Q: How does a binder grip a helical surface where hydrophobic side chains lie between acidic and basic patches? The target is a bacterial four helix bundle protein, and the binder is a 93-residue minibinder.

Target: MRNSNGYRNFIAWQKANFLAHFIYNITQKFPKEELFGLTSQMRRCALSVCANIAEGYSRKTSRDKGNFYHIAIGSLTELEFFIDFAFERKYITQSDYVKVLPIHIETAKVLRGLLKAT

Starting binder: MSEELLEEAKELFEELKELAEEEPDVVARVLAFEYDEDDDDLFLYAKILIGENIVVVSYDVDVNDPDALREAIEDLREAIEEVRERIEEERRR

Backbone model:
Amino acid sequence: MRNSNGYRNFIAWQKANFLAHFIYNITQKFPKEELFGLTSQMRRCALSVCANIAEGYSRKTSRDKGNFYHIAIGSLTELEFFIDFAFERKYITQSDYVKVLPIHIETAKVLRGLLKAT
Amino acid sequence: MSEELLEEAKELFEELKELAEEEPDVVARVLAFEYDEDDDDLFLYAKILIGENIVVVSYDVDVNDPDALREAIEDLREAIEEVRERIEEERRR
Repeated sequence: MRNSNGYRNFIAWQKANFLAHFIYNITQKFPKEELFGLTSQMRRCALSVCANIAEGYSRKTSRDKGNFYHIAIGSLTELEFFIDFAFERKYITQSDYVKVLPIHIETAKVLRGLLKAT
Repeated sequence: MSEELLEEAKELFEELKELAEEEPDVVARVLAFEYDEDDDDLFLYAKILIGENIVVVSYDVDVNDPDALREAIEDLREAIEEVRERIEEERRR
């Protein structure tokens, strides 16, 4: 089976993938009551960023690519809200919150650059 | 006119950055001001944690849109005021 490196070569995807794994790690510590609530929502948002970058890569026109990268940006913004909310609920420690902030903003900056290049 | 608004936004952002960087009660900060002259795009972002309070400013702006710049300027002013208020609250503890 041949592995494709296509969208995996995008810095934006690499940052989003790192962020998604970070989100999976910190949500493991959430209360079990949140398994189908905040845990599920945050993981879905984090994966949506990665998935929409990959989908945009596979599209043929700049317009279609841009549409998916905009969706990825929207998912990243939604994820930012969930991170802040989970922190305010005390589900995320201050230490983890301080660590995720630069990861999130770097992903946003690089994804913005990908969109501009399209 | 847009050049004047952009410079005002930059000055306010620097004021916010200095306030966030110099205050011992600020626990976490992420700040970005990225102007792309070729595209006339401004990305400005600040997230500042003071005690348990989060202050956020986030704009991705076409600098040729003066209403968007004015909105960003007003939000920067409000953020500076809020950060100052939160610092004062922490000092009274």

A: It has to cover the hydrophobic stretch while accommodating the charges, here using three strands. All structures and binding effects are computational predictions, with no experimental measurements behind them.

Q: Binder Ala28 grazes target Val98 and Leu101. Is p.Ala28Val worth making?

A: Probably not; binding is predicted to fall. Valine finds no steady contact, and binder Val27 loses target Gln94. A branched side chain may fit poorly here.

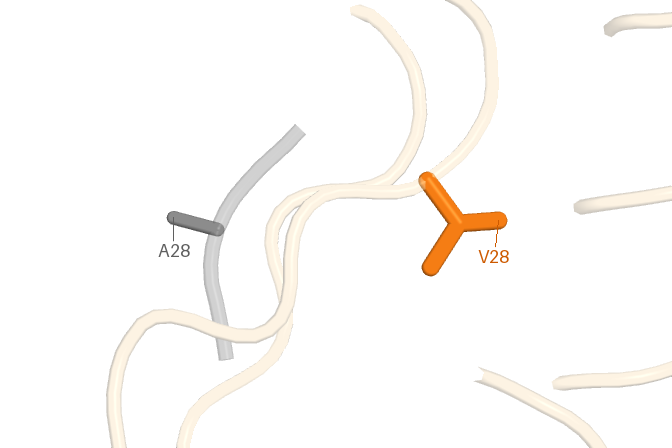
The p.Ala28Val site, old binder overlaid on the new pose, with the old side chain gray, the new orange, and no target residue (otherwise blue) near enough to draw. Each close-up shows one of several predicted models, with close polar atoms joined by dashes; some don't hold up in repeat predictions, and the text doesn't count them.

Q: Binder Asp60 forms a salt bridge with target Arg112. Is p.Asp60Phe a gain-of-binding variant?

A: No, a large loss is predicted. The ring rests against Arg112 but cannot pair with its charge, the likely problem. Binder Asp36 also loses its bridge to target Lys116.

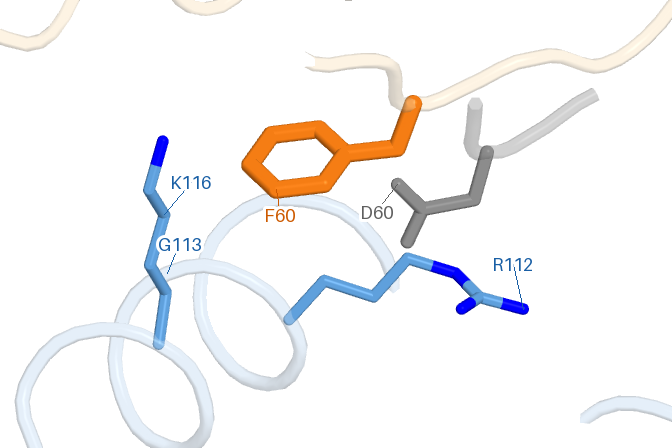
The p.Asp60Phe site with target Arg112, Gly113 and Lys116.

Q: Binder Phe43 lies against target Ile105, Lys109 and Arg112. What is the impact of p.Phe43Glu?

A: Predicted binding strength decreases. Glutamate bridges to Arg112, but the ring's packing disappears and the binder shifts. A charge pair apparently cannot replace that broad surface.

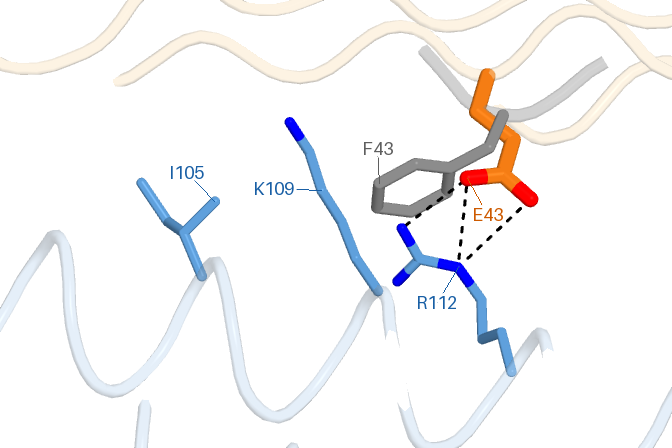
The p.Phe43Glu site with target Ile105, Lys109 and Arg112.

Q: Is p.Phe43Trp, replacing the same ring, likely to be harmful?

A: No, a large benefit is predicted, and this becomes the current lead. Tryptophan covers target Ala108, Lys109 and Arg112, and binder Ala28 settles against target Val98, though binder Glu34 loses its bridge to Lys109. The larger ring probably suits the long hydrocarbon stems of lysine and arginine.

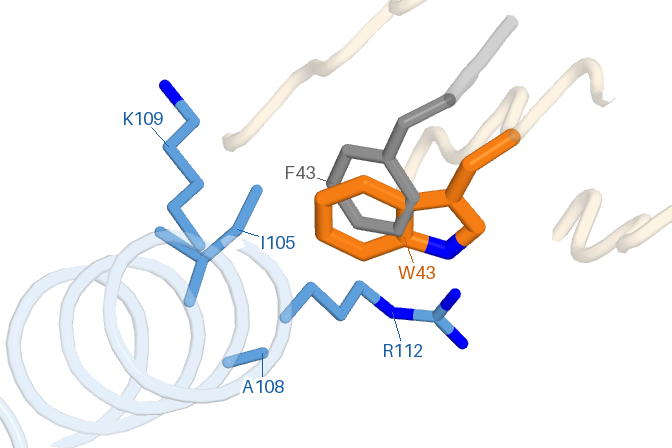
The p.Phe43Trp site with target Ile105, Ala108, Lys109 and Arg112.

Q: With binder Ala28 now against target Val98, true or false: p.Ala28Asn would boost affinity.

A: False; computed affinity drops sharply. Asparagine only brushes target Gln94, and binder Val30 loses target Leu101 and Pro102. As with valine, extra bulk may be responsible.

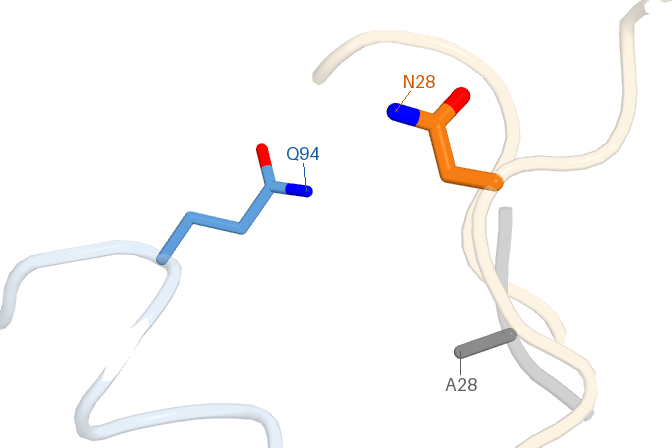
The p.Ala28Asn site with target Gln94, old binder overlaid on the new pose.

Q: Binder Tyr45 hydrogen-bonds to target Glu80 and presses against it and target Ile105. Good or bad: p.Tyr45Ser?

A: Very bad, by prediction. Serine scarcely reaches either residue, the hydrogen bond goes, and the binder moves. Tyrosine's ring probably both supplies packing and carries the hydroxyl within reach.

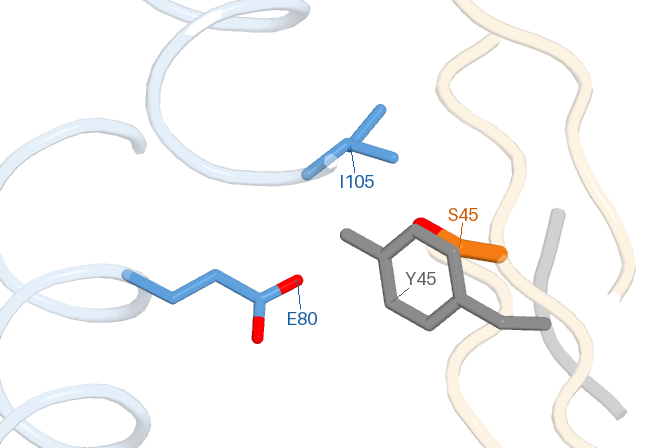
The p.Tyr45Ser site with target Glu80 and Ile105.

Q: Binder Val30 sits on target Leu101, Pro102 and Ile105. Is p.Val30Arg worthwhile?

A: Probably not; predicted binding falls steeply. Arginine bridges to target Glu80 but gives up Pro102, while binder Lys47 loses its packing against Glu80 and Leu101. The long, charged side chain may intrude on that lysine's space.

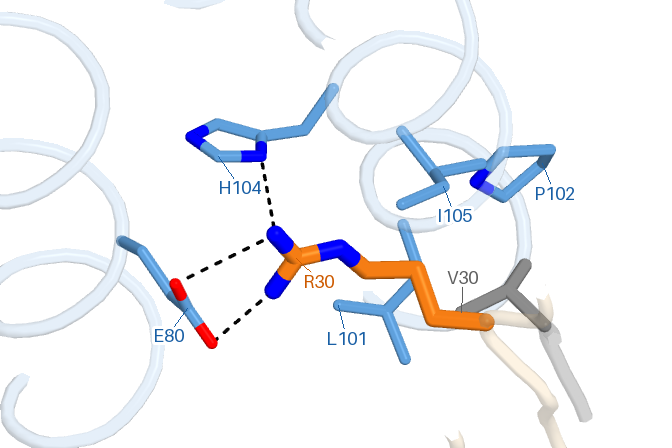
The p.Val30Arg site with target Glu80, Leu101, Pro102, His104 and Ile105.

Q: On that same hydrophobic patch, does p.Val30Ile count as a gain?

A: No, it is predicted to lose binding. Isoleucine keeps valine's partners, so the contacts leave the loss unexplained. Both replacements are larger, suggesting that valine's size fits.

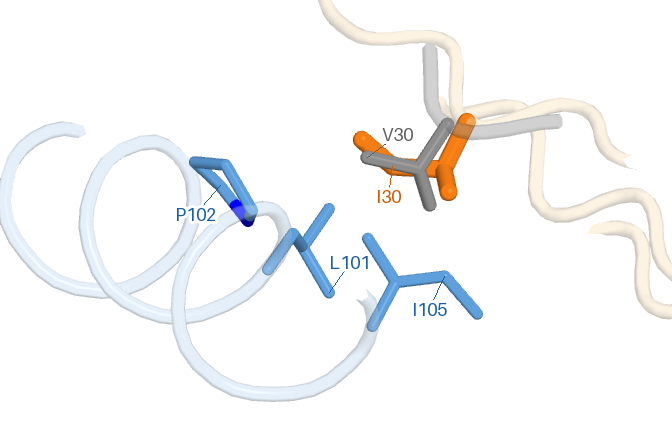
The p.Val30Ile site with target Leu101, Pro102 and Ile105.

Q: Binder Glu34 now only skims target Lys109. How does p.Glu34Met affect binding?

A: Computed strength is essentially unaffected, so the edit is not kept. Methionine leans on Lys109, a contact that apparently adds little.

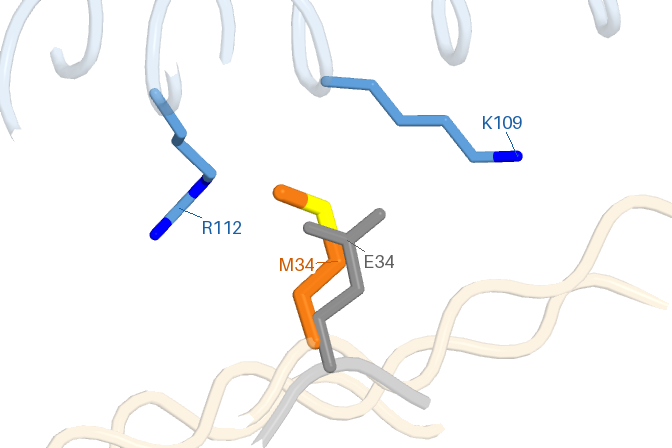
The p.Glu34Met site with target Lys109 and Arg112.

Q: Binder Lys47 bridges to target Glu80 and Asp84 and touches target Leu101. Is p.Lys47Arg likely to hurt?

A: Yes, it is predicted to be harmful. Arginine makes the same contacts, so they offer no explanation. Its broad, flat charged group may fit less comfortably between the acids.

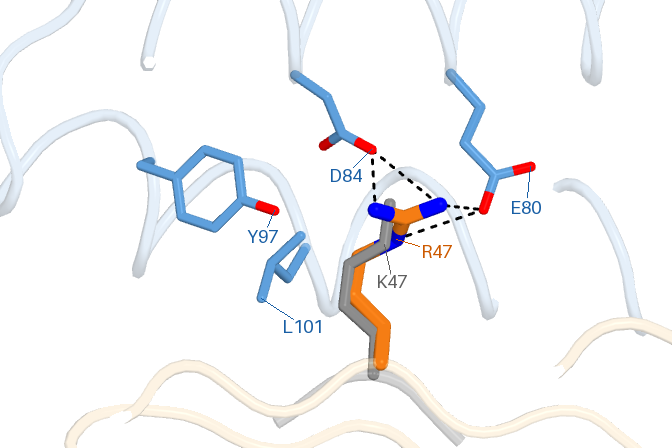
The p.Lys47Arg site with target Glu80, Asp84, Tyr97 and Leu101.

Q: Binder Asp36 lies against target Lys116 and pairs with its charge. True or false: p.Asp36Asn would raise affinity.

A: False; modelled affinity stays about level, and aspartate remains. Asparagine keeps the packing without the salt bridge, suggesting that this charge pair contributes little.

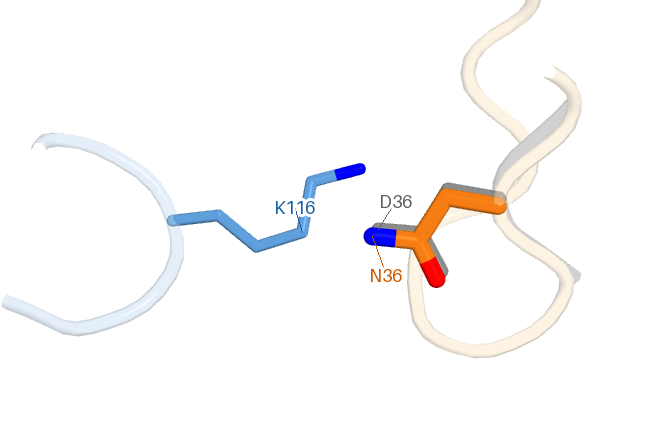
The p.Asp36Asn site with target Lys116.

Q: Binder Gly51, in a loop, just reaches target Gln94. Good or bad: p.Gly51Trp?

A: Bad, by a wide predicted margin. Tryptophan finds no lasting partner, and the binder shifts, losing contacts at Val27, Ala28 and Val30. The loop may need glycine's flexibility or small size.

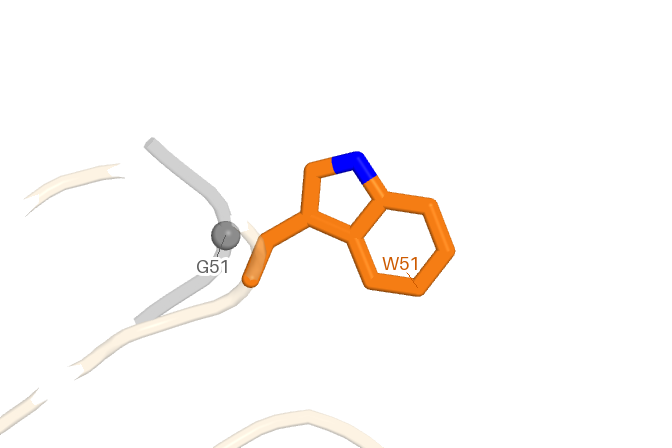
The p.Gly51Trp site, old binder overlaid on the new pose.

Q: Binder Val56, on the third strand, has no steady target contact. Is p.Val56Thr worth it?

A: Probably, yes. A gain is predicted, and the edit joins p.Phe43Trp in the current lead. Threonine lightly touches target Glu80 and Asp84, and binder Lys47 gains packing against Asp84. Swapping a methyl for a hydroxyl plausibly suits these acids while preserving the branched shape that strands favor.

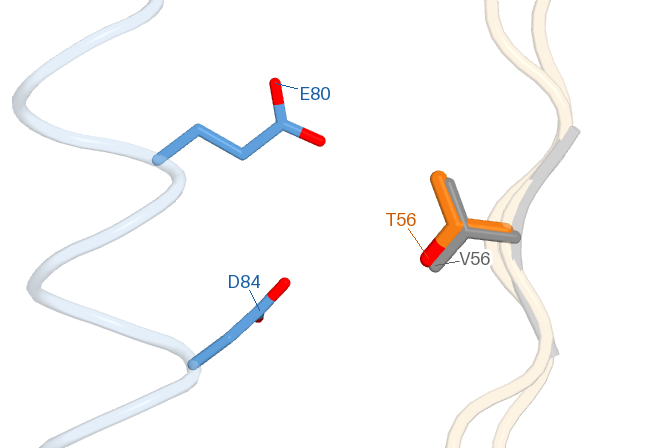
The p.Val56Thr site with target Glu80 and Asp84.

Q: Binder Leu31 grazes target Ile105 and Lys109. Is p.Leu31Lys a gain-of-binding variant?

A: No, it loses heavily in the predictions. Lysine holds no steady contact, and binder Val27, Ala28 and Val30 each lose packing. A positive charge near target Lys109 may unsettle the first strand.

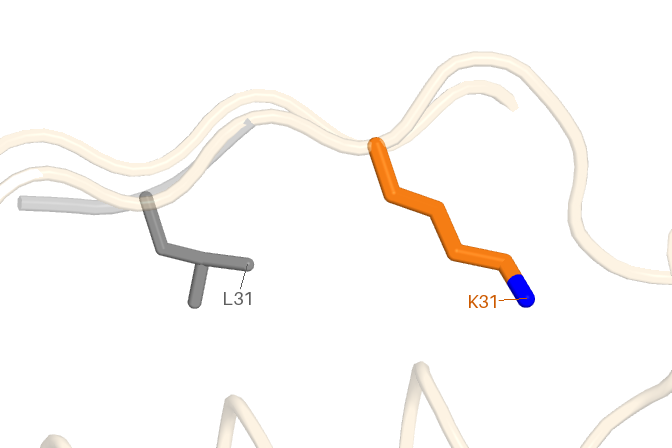
The p.Leu31Lys site, old binder overlaid on the new pose.

Q: Binder Val61, on the third strand, has no regular target partner. What does p.Val61Ile do?

A: Predicted binding barely changes, so valine stays. Isoleucine also finds no partner, which probably explains the tolerance.

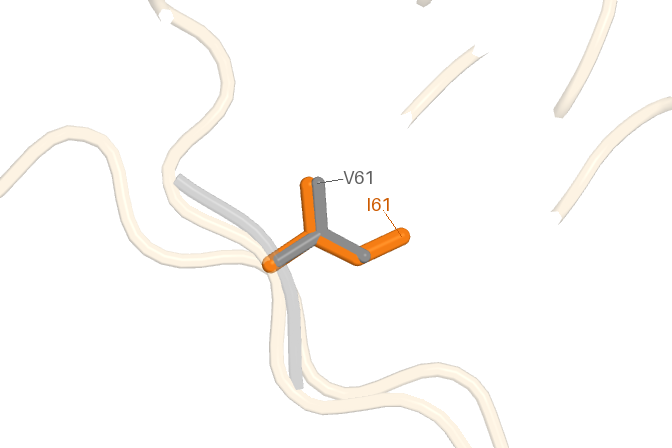
The binder's p.Val61Ile site.

Q: Binder Glu3, in the first helix, makes no lasting target contact. Is p.Glu3Lys likely to be harmful?

A: No, it is predicted to be neutral, and the current lead stands. Lysine does not engage the target either, so the charge reversal presumably goes unfelt.

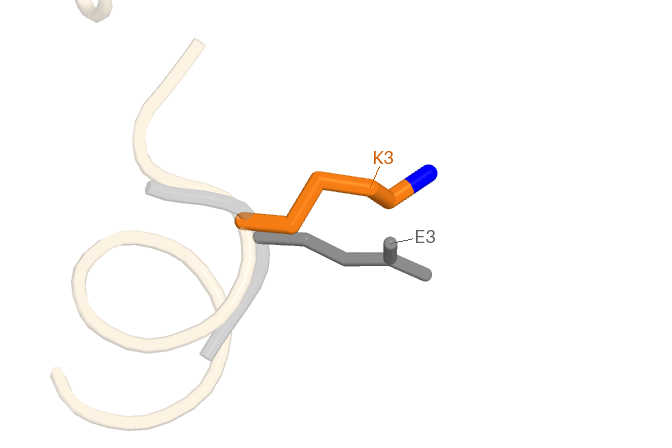
The binder's p.Glu3Lys site.

Q: Binder Pro66, in the second helix, also lacks a steady target contact. True or false: p.Pro66Glu would boost affinity.

A: False; expected affinity stays roughly level, and proline remains. Glutamate gains no partner, and binder Lys47 loses its packing against target Asp84 at little apparent cost.

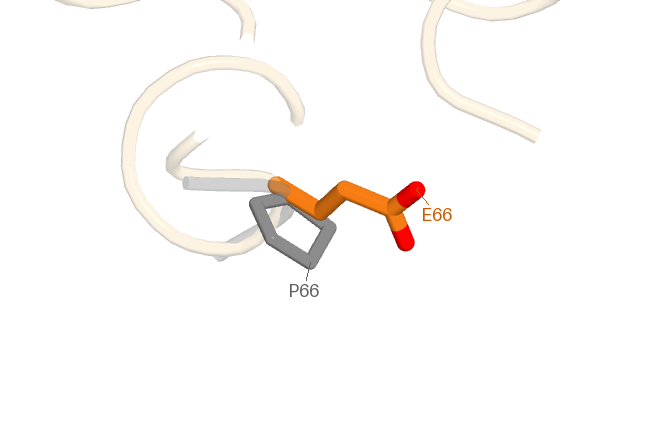
The binder's p.Pro66Glu site.

Q: Binder Ala28 still rests on target Val98. Good or bad: p.Ala28Asn, now alongside binder Thr56?

A: Bad, with a large predicted loss again. Asparagine holds no steady contact, and binder Lys47 loses packing against target Asp84. A small nonpolar side chain seems preferred in both backgrounds.

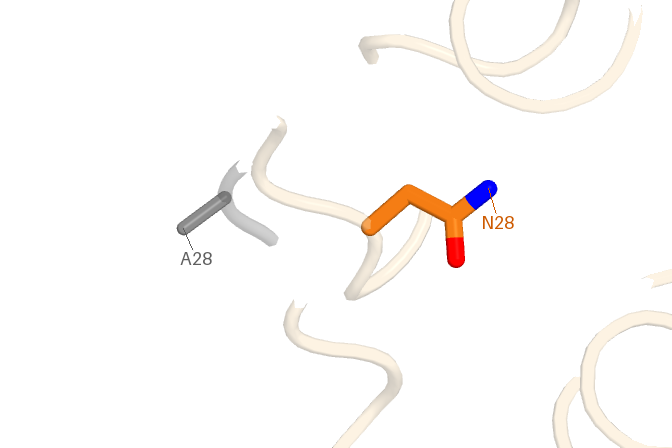
The p.Ala28Asn site, old binder overlaid on the new pose.

Q: Which design comes out best overall?

A: The one carrying p.Phe43Trp + p.Val56Thr, predicted to bind far better than the start, with a confidently modelled interface.

Final binder: MSEELLEEAKELFEELKELAEEEPDVVARVLAFEYDEDDDDLWLYAKILIGENIVTVSYDVDVNDPDALREAIEDLREAIEEVRERIEEERRR

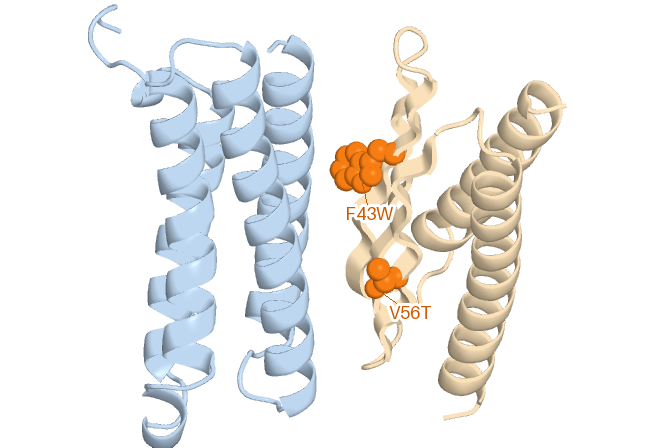
The final complex, target pale blue and binder pale orange, with the changed side chains, binder Trp43 and Thr56, as orange spheres.

Q: What does this target want from a binder?

A: The predictions favor a large aromatic at binder position 43, covering target Ala108, Lys109 and Arg112, with binder Asp60 answering the arginine's charge. Around target Glu80 and Asp84, they favor the binder's far-reaching Tyr45, positive Lys47 and small, polar Thr56. The hydrophobic stretch from target Val98 to Ile105 suits compact nonpolar residues, binder Ala28 and Val30. Binder Leu49 and Ile54 also cover target Phe87 and Tyr97, and binder Glu52 pairs with target Lys90, though no variant tests these positions.

The predictions argue against enlarging binder positions 28, 30 or 51, removing the rings at 43 or 45, and placing lysine at 31, arginine at 47 or phenylalanine at 60. Preserving well-fitted packing fares better than trading it for a new salt bridge.